# Redesigning a minibinder for a heavy metal-responsive regulator

The target is a heavy metal-responsive transcriptional regulator from an Acidobacteriota bacterium.

Target sequence: MKRRHQTLRIGEVAASSGLTVDAVRYYERVGLLAHDARTTGGFRTYSADIVERLGFIRQAQRLGLTLRDIRELLGPERSRGRQHCQRVRALLTNRLEEIETQMTELKAFRRTLKSALTNCDAALARQTVDECPVVQALTQKRRQNGRSER

Starting binder: DKEFRKILYDEMEKLDAGMEALQDEYQRLKKEGAPQEEKAAVASEFNRLNAEFEYVMDILDELAQ

In silico complex, binder last:
């Protein structure tokens, strides 16, 4: 920890973390970072540890974790051991479930479109087509739409 | 210029707050045993807001040039 007492200015922090100054300021604004409370020249300064923290924050956001999720992982109860890994696992498991739920519905929609295309191809293969079978099926398909006409 | 950045920061905070509310809604639907399509609609809206968040961040990155 001794070597991490070097202080950096915001431009150096941004460059070292591969982020923009605006991204760093945003994370500070939302309370995920703190600058050194003692600024001698009026400039914000940061410990070198912040670079790794910023990398973590940005990657977690790209995975779709919210600021609330990220605060939980960075909070004062930071255990390095099993409990921390279990909290990370729980958050990632929830995110994965949300994605799997979406994938299931998209796959169902894909199947419906494929079926409609198969029916359309069969109709186009016939010499006489009065009405598109897909359009006809949609017109005749009755769903519970009681609220739609009110 | 500084006012534009503040608007973008405010927008990002609003988007994240919406995402957090949708997380809460998803968990509520899950606890209630709601239909798959209802949970999927909430998850889809969450991802839409996340995409908007990334888009606003990209605008901020362009301003840094």
């Amino acid at each position: 920890m001794k070597r991490r007492h070097q202080t950096l200015r915001i431009g150096e922090v941004a460059a070292s973390s591969g982020l923009t100054v605006d991204a760093v300021r945003y994370y500070e604004r939302v309370g995920l970072l703190a600058h050194d409370a003692r600024t001698t020249g009026g400039f914000r300064t940061y410990s070198a540890d912040i670079v790794e923290r910023l990398g973590f924050i940005r990657q977690a956001q790209r995975l779709g974790l919210t600021l609330r999720d990220i605060r939980e992982l960075l909070g004062p109860e930071r255990s390095r051991g099993r409990q921390h890994c279990q909290r990370v696992r729980a958050l990632l498991t929830n995110r994965l479930e949300e994605i799997e739920t979406q994938m299931t519905e998209l796959k169902a929609f894909r199947r419906t479109l494929k079926s409609a295309l198969t029916n359309c191809d069969a109709a186009l293969a016939r010499q006489t087509v009065d009405e598109c079978p897909v359009v006809q099926a949609l017109t005749q398909k009755r769903r519970q739409n009681g609220r739609s006409e009110r | 210029d500084k006012e534009f950045r503040k608007i973008l920061y405010d927008e990002m905070e609003k988007l994240d707050a919406g995402m957090e509310a949708l997380q809460d809604e998803y968990q509520r639907l899950k606890k209630e045993g709601a239909p798959q399509e209802e949970k999927a609609a909430v998850a889809s809206e969450f991802n839409r807001l996340n995409a908007e968040f990334e888009y606003v961040m990209d605008i901020l990155d362009e301003l840094a040039q």

Nothing here was measured at the bench: the structures and all effects on binding are a model's predictions.

## E54→Y

E54, on the binder's second helix, formed a salt bridge with target R58. With tyrosine there, predicted binding was about the same, and the starting sequence remained the working design. The tyrosine lay against target R62 and hydrogen-bonded to it, perhaps making up for the lost bridge.

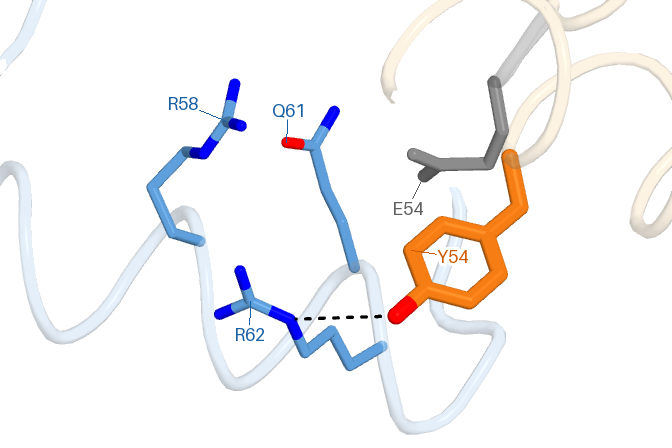
E54→Y near target R58, Q61 and R62, with the old side chain in gray, the new in orange and target residues in blue. Each close-up shows one of several predicted models, with close polar atoms joined by dashes; the text counts only contacts that most of the models share.

## Y26→R

The binder's Y26, on the first helix, rested on target E98 and hydrogen-bonded to T101. The arginine mutant was predicted to bind more weakly and was dropped. It formed salt bridges with target E97 and E98, but the T101 bond disappeared and binder K30 and Q36 lost contacts. Exposed charge pairs may have been poor compensation for a flat, rigid ring.

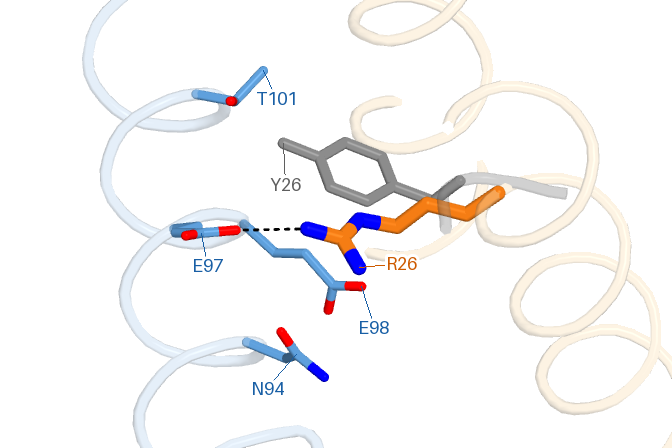
Y26→R with target N94, E97, E98 and T101.

## A64→G

A64, near the binder's C-terminus, sat against target T20. Removing its methyl group was computed to be favorable, and this mutant became the working design. Glycine only grazed target T20 and D22, so the contacts do not explain the gain. A more flexible helix end may have settled more easily beside the target's loop.

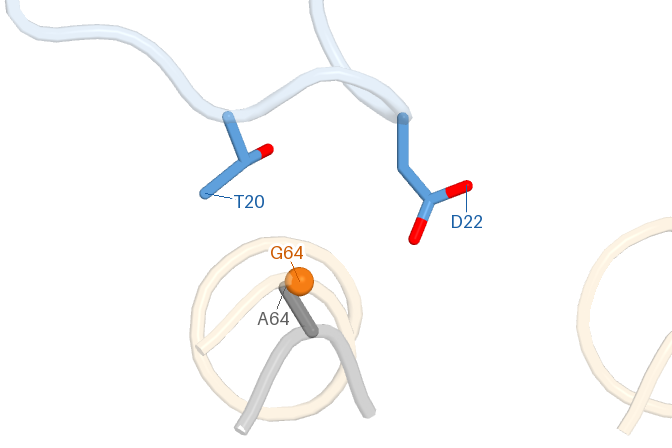
A64→G beside target T20 and D22.

## L60→V

Binder L60 leaned on target D22. Valine made the modelled interaction weaker, so leucine stayed. The new residue still met target D22, touched A23 and made a backbone hydrogen bond to T20, which makes the loss hard to read from contacts. One possible cause is that valine, branched close to the backbone, suits a helix less well.

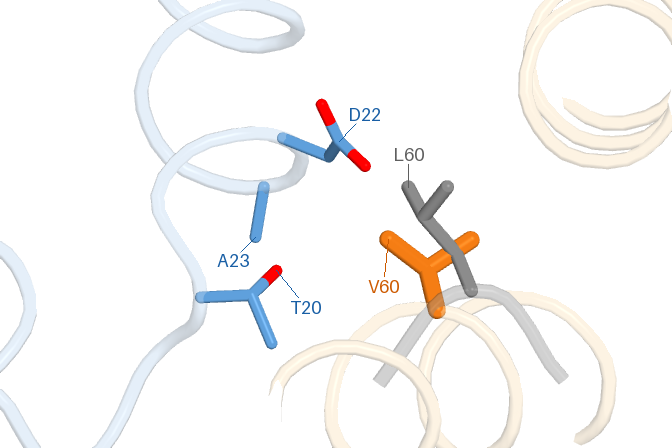
L60→V with target T20, D22 and A23.

## Y26→F

This substitution removed the hydroxyl from binder Y26, which touched target E98 and hydrogen-bonded to T101. It was predicted to be harmless, though with no gain it was not kept. Phenylalanine lay against both target residues. Alongside the arginine result, this suggests that the ring mattered more than the hydrogen bond.

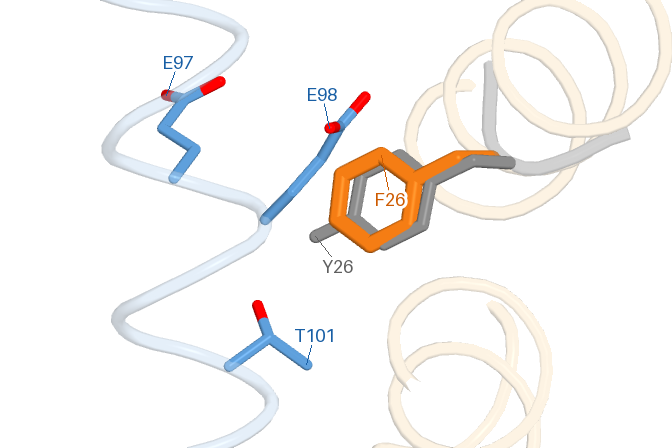
Y26→F near target E97, E98 and T101.

## D24→S + E54→D

Binder D24 and E54 formed salt bridges with target R68 and R58, respectively. Changing both was computed to be strongly unfavorable, and the pair was discarded. The model could no longer place the binder reliably, leaving no new contacts to interpret. Losing one charge and shortening the other's reach may have removed anchors on both helices. The earlier tolerance of E54→Y casts suspicion on D24→S, but neither substitution was tried alone.

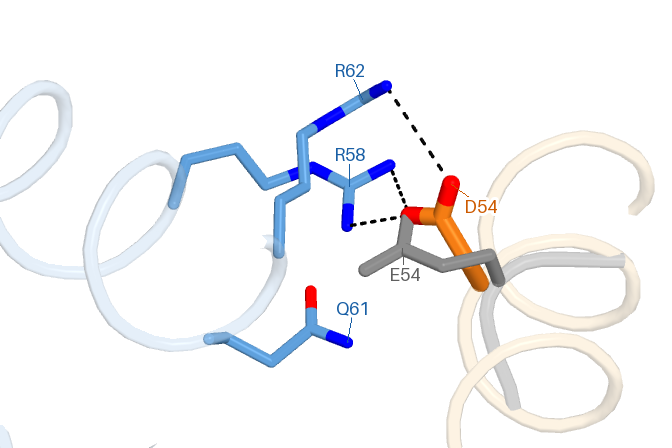
E54→D with target R58, Q61 and R62.

## F46→P

F46, midway along the binder's second helix, lay against target G64, T66 and R95. The proline mutant was predicted to bind much more weakly and was rejected. Proline made no lasting contact, and binder R5, M19 and A40 also lost packing. Because proline lacks the backbone NH that a helix needs, a distorted helix is the likely source of such widespread damage.

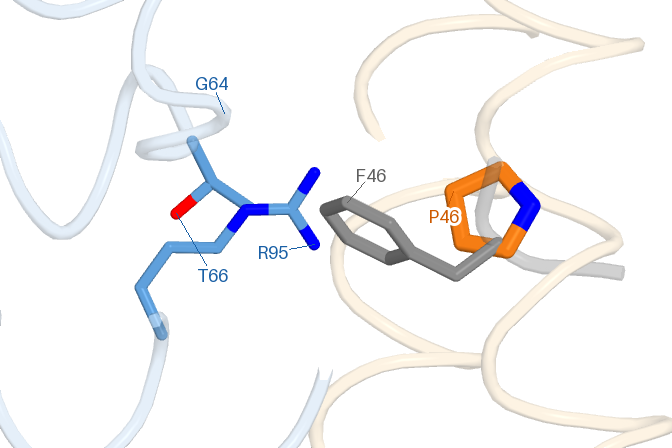
F46→P near target G64, T66 and R95.

## M57→F

Binder M57 only brushed target A23, Y26, Y27, R58 and Q61. With phenylalanine the modelled interaction got stronger, and the substitution joined A64→G in the working design. The ring nestled against target L19, A23, Y27 and R58, while nearby binder D61 gained contact with L19. A broad, rigid side chain probably filled this largely hydrophobic patch better than methionine had.

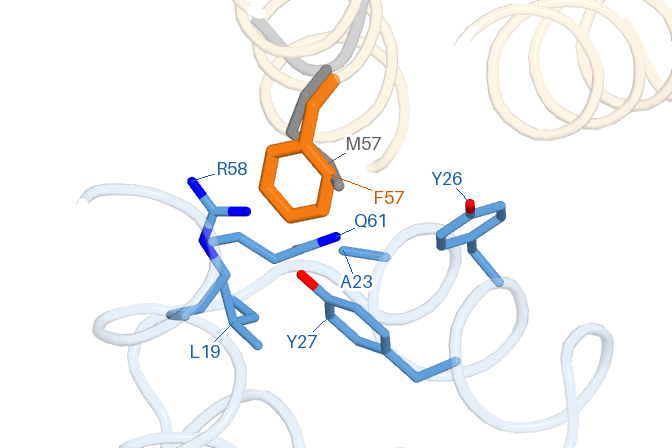
M57→F among target L19, A23, Y26, Y27, R58 and Q61.

## N50→H + D61→N

Binder N50 was in faint contact with target Q61 and G64, while binder D61 touched L19 and hydrogen-bonded to T20. The double mutant was predicted to bind more tightly, and both substitutions entered the working design.

H50 reached target R62 and G64 and hydrogen-bonded to the backbone of Q61. N61 stayed against target L19 and bonded to the backbone of G18 and T20. Unlike aspartate, asparagine can donate hydrogen bonds to backbone carbonyls, which may suit this loop. Either substitution, or both, could account for the gain.

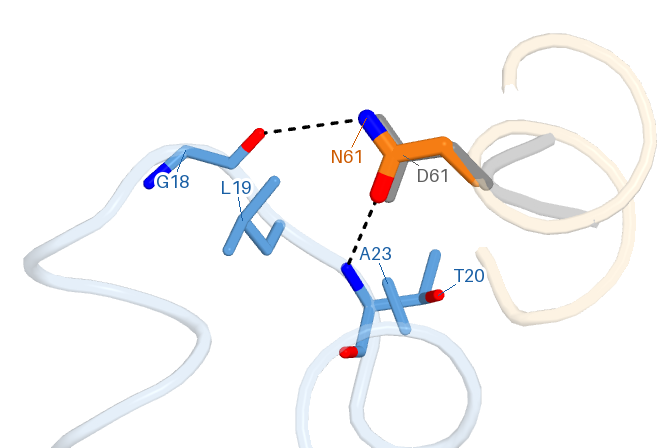
D61→N with target G18, L19, T20 and A23.

## Y9→M

Binder Y9 lay against target Y26 and R29 and hydrogen-bonded to the backbone of D22. Methionine left the predicted binding essentially unchanged and was not adopted. It preserved the packing without the bond, suggesting that nonpolar bulk was enough here.

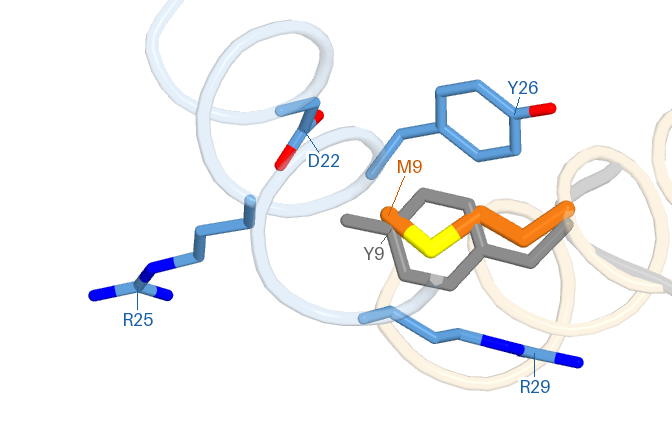
Y9→M near target D22, R25, Y26 and R29.

## E20→R + A40→V

Binder E20 sat against target T66 and R68, with backbone hydrogen bonding to R68, and binder A40 touched T101 and E105. Together the substitutions were predicted to be harmful, and both were dropped. V40 kept alanine's partners. R20, however, put a positive charge beside target R68, and binder M19 and Q23 lost their hold on T66. Repulsion is a plausible cause, although valine cannot be cleared.

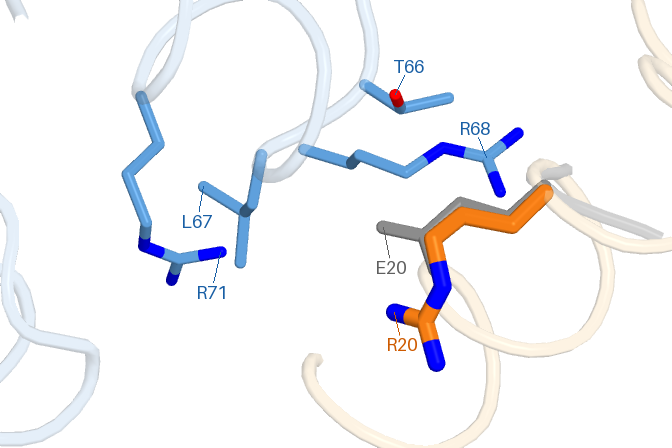
E20→R with target T66, L67, R68 and R71.

## Q36→N + A51→L

Binder Q36 skimmed target T101, T104 and E105, and A51 had no consistent target contact. This pair was computed to be roughly neutral, so the working design stood. Asparagine remained marginal and leucine found no partner, as might be expected of positions outside the main interface.

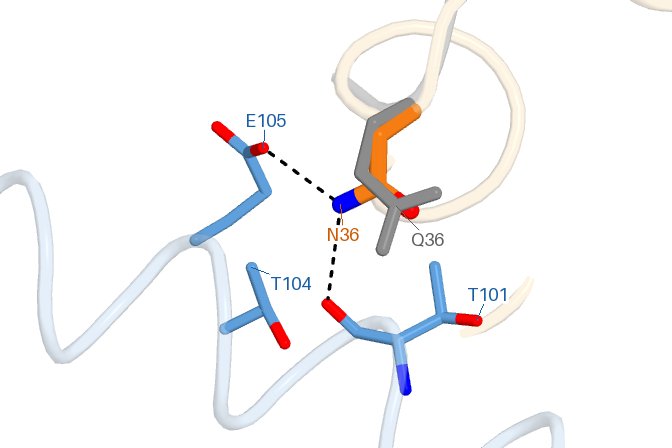
Q36→N near target T101, T104 and E105.

## N47→F + F57→L

Binder N47 hydrogen-bonded to target R95 and Q102, and F57 covered L19, A23, Y27 and R58. The modelled interaction got weaker in this mutant, which was set aside. F47 traded the hydrogen bonds for packing against target I99 and Q102, while L57 made only glancing contact with Y27 and Q61. An underfilled patch would fit the earlier M57→F result, but the lost bonds could also have contributed.

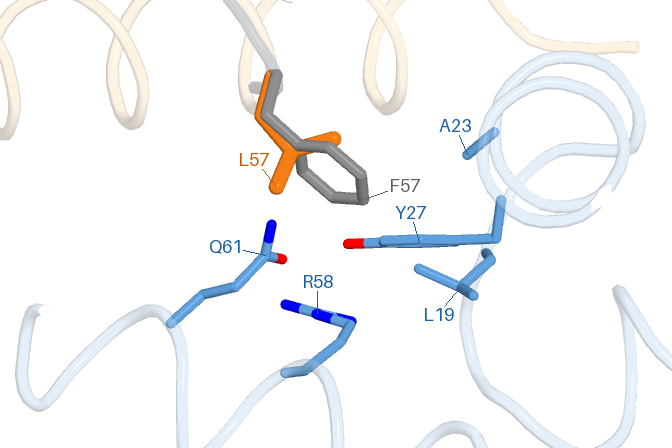
F57→L among target L19, A23, Y27, R58 and Q61.

## F46→K

In the working design, binder F46 rested on target T66 and R95. Lysine was predicted to bind about as well, and was not carried forward. It came close to the like charge of target R95 but formed a salt bridge with E98, while binder Q23 lost contact with T66. These effects may have cancelled. The ring thus seemed replaceable, supporting a backbone explanation for the proline result.

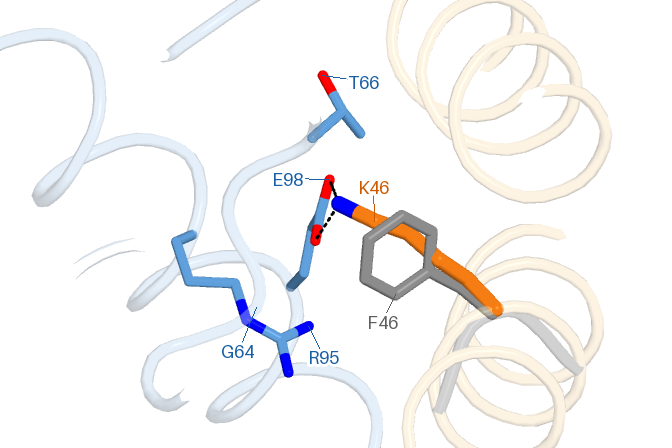
F46→K with target G64, T66, R95 and E98.

## Y26→F on the updated design

Binder Y26 still touched target E98 and hydrogen-bonded to T101 when phenylalanine was tried again. The substitution was once more predicted to be harmless, and tyrosine was retained. The ring contacted target E97, E98 and T101, apparently enough without a hydroxyl.

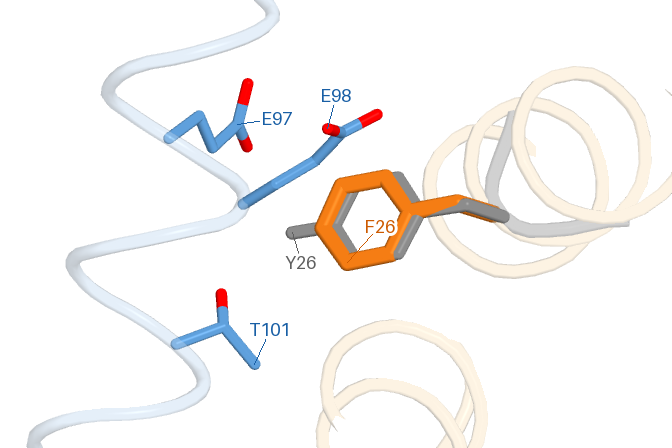
Y26→F beside target E97, E98 and T101.

## E13→I + Y26→F

Binder E13 formed a salt bridge with target R29 and touched V30, while binder Y26 met E98 and T101. Replacing both made little difference to the modelled interaction, and neither change was kept. Isoleucine held on to target V30, and phenylalanine lay against E97, E98 and T101. Since Y26→F alone was neutral, the E13 bridge looked dispensable, perhaps because binder D10 also paired with R29.

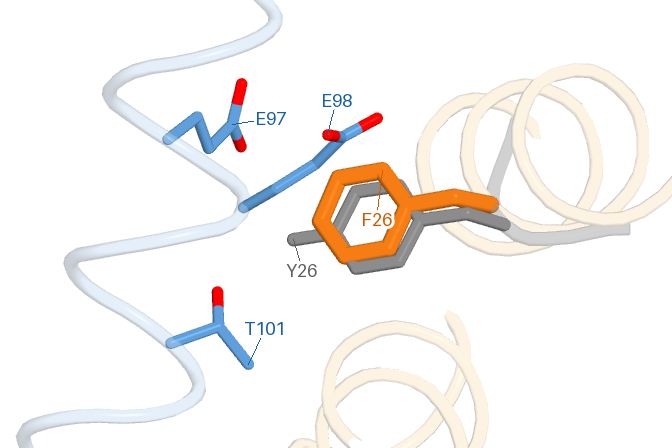
Y26→F, from the double mutant, with target E97, E98 and T101.

## K6→N

K6, early in the binder's first helix, had no persistent contact with the target. Asparagine was computed to be neither helpful nor harmful and was not adopted. It just reached target R29, probably too lightly to matter.

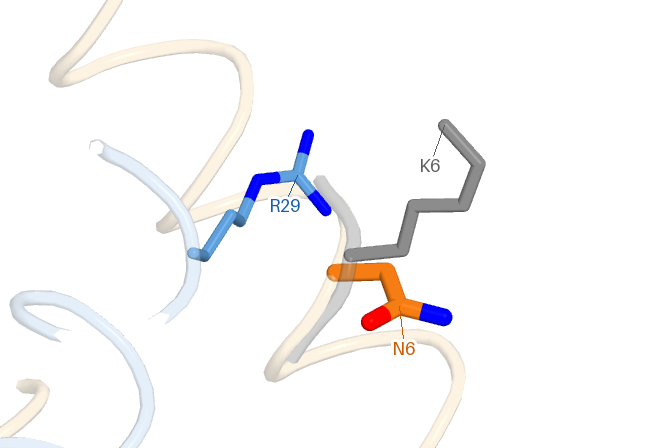
K6→N near target R29.

## E37→H

Binder E37 sat near another negative charge, target E105. Predicted binding held steady with histidine, so the working design was unchanged. Histidine removed the like-charge pairing but scarcely met E105, suggesting that any repulsion at this edge had been mild.

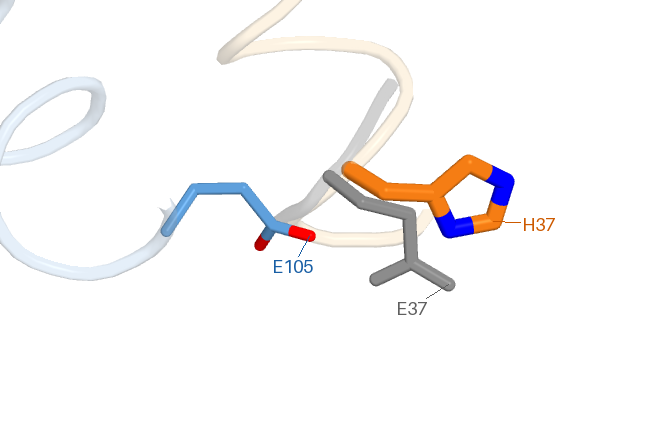
E37→H beside target E105.

## The resulting design

The best design carried N50→H + M57→F + D61→N + A64→G. It was predicted to bind much more tightly than the starting binder, and its interface was modelled with confidence.

Final binder: DKEFRKILYDEMEKLDAGMEALQDEYQRLKKEGAPQEEKAAVASEFNRLHAEFEYVFDILNELGQ

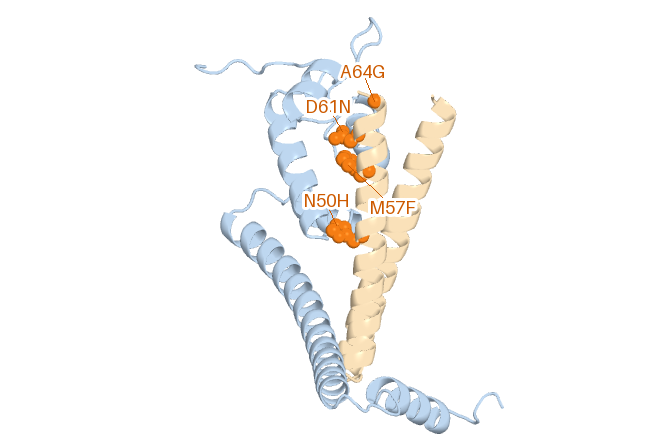
The whole final complex, with the target in pale blue, the binder in pale orange and side chains that differ from the start as orange spheres.

## What the predictions favor

The predicted gains all came from the later part of the binder's second helix. There the model favored an aromatic ring at 57 against target L19, A23, Y27 and R58, leucine over valine at 60, and glycine over alanine at 64. It also favored H50 and N61 as a pair, both hydrogen-bonding to the target's backbone.

Elsewhere, the predictions support a ring at binder position 26, with or without a hydroxyl, facing target E98 and T101. Binder E20, Q23 and D24 held the target's T66–D69 stretch, and N47 bonded to R95 and Q102. Acids at 20 and 24 and a polar amide at 47 are the cautious choices, though these were only changed in double mutants. Binder positions 9, 13, 46 and 54 made contacts but accepted alternatives, and 6, 36, 37 and 51 appeared peripheral.

The predictions argue against proline within the second helix, arginine at 26, and changing D24 to serine while shortening E54. More tentatively, they discourage a positive charge beside target R68 and a smaller side chain at binder position 57.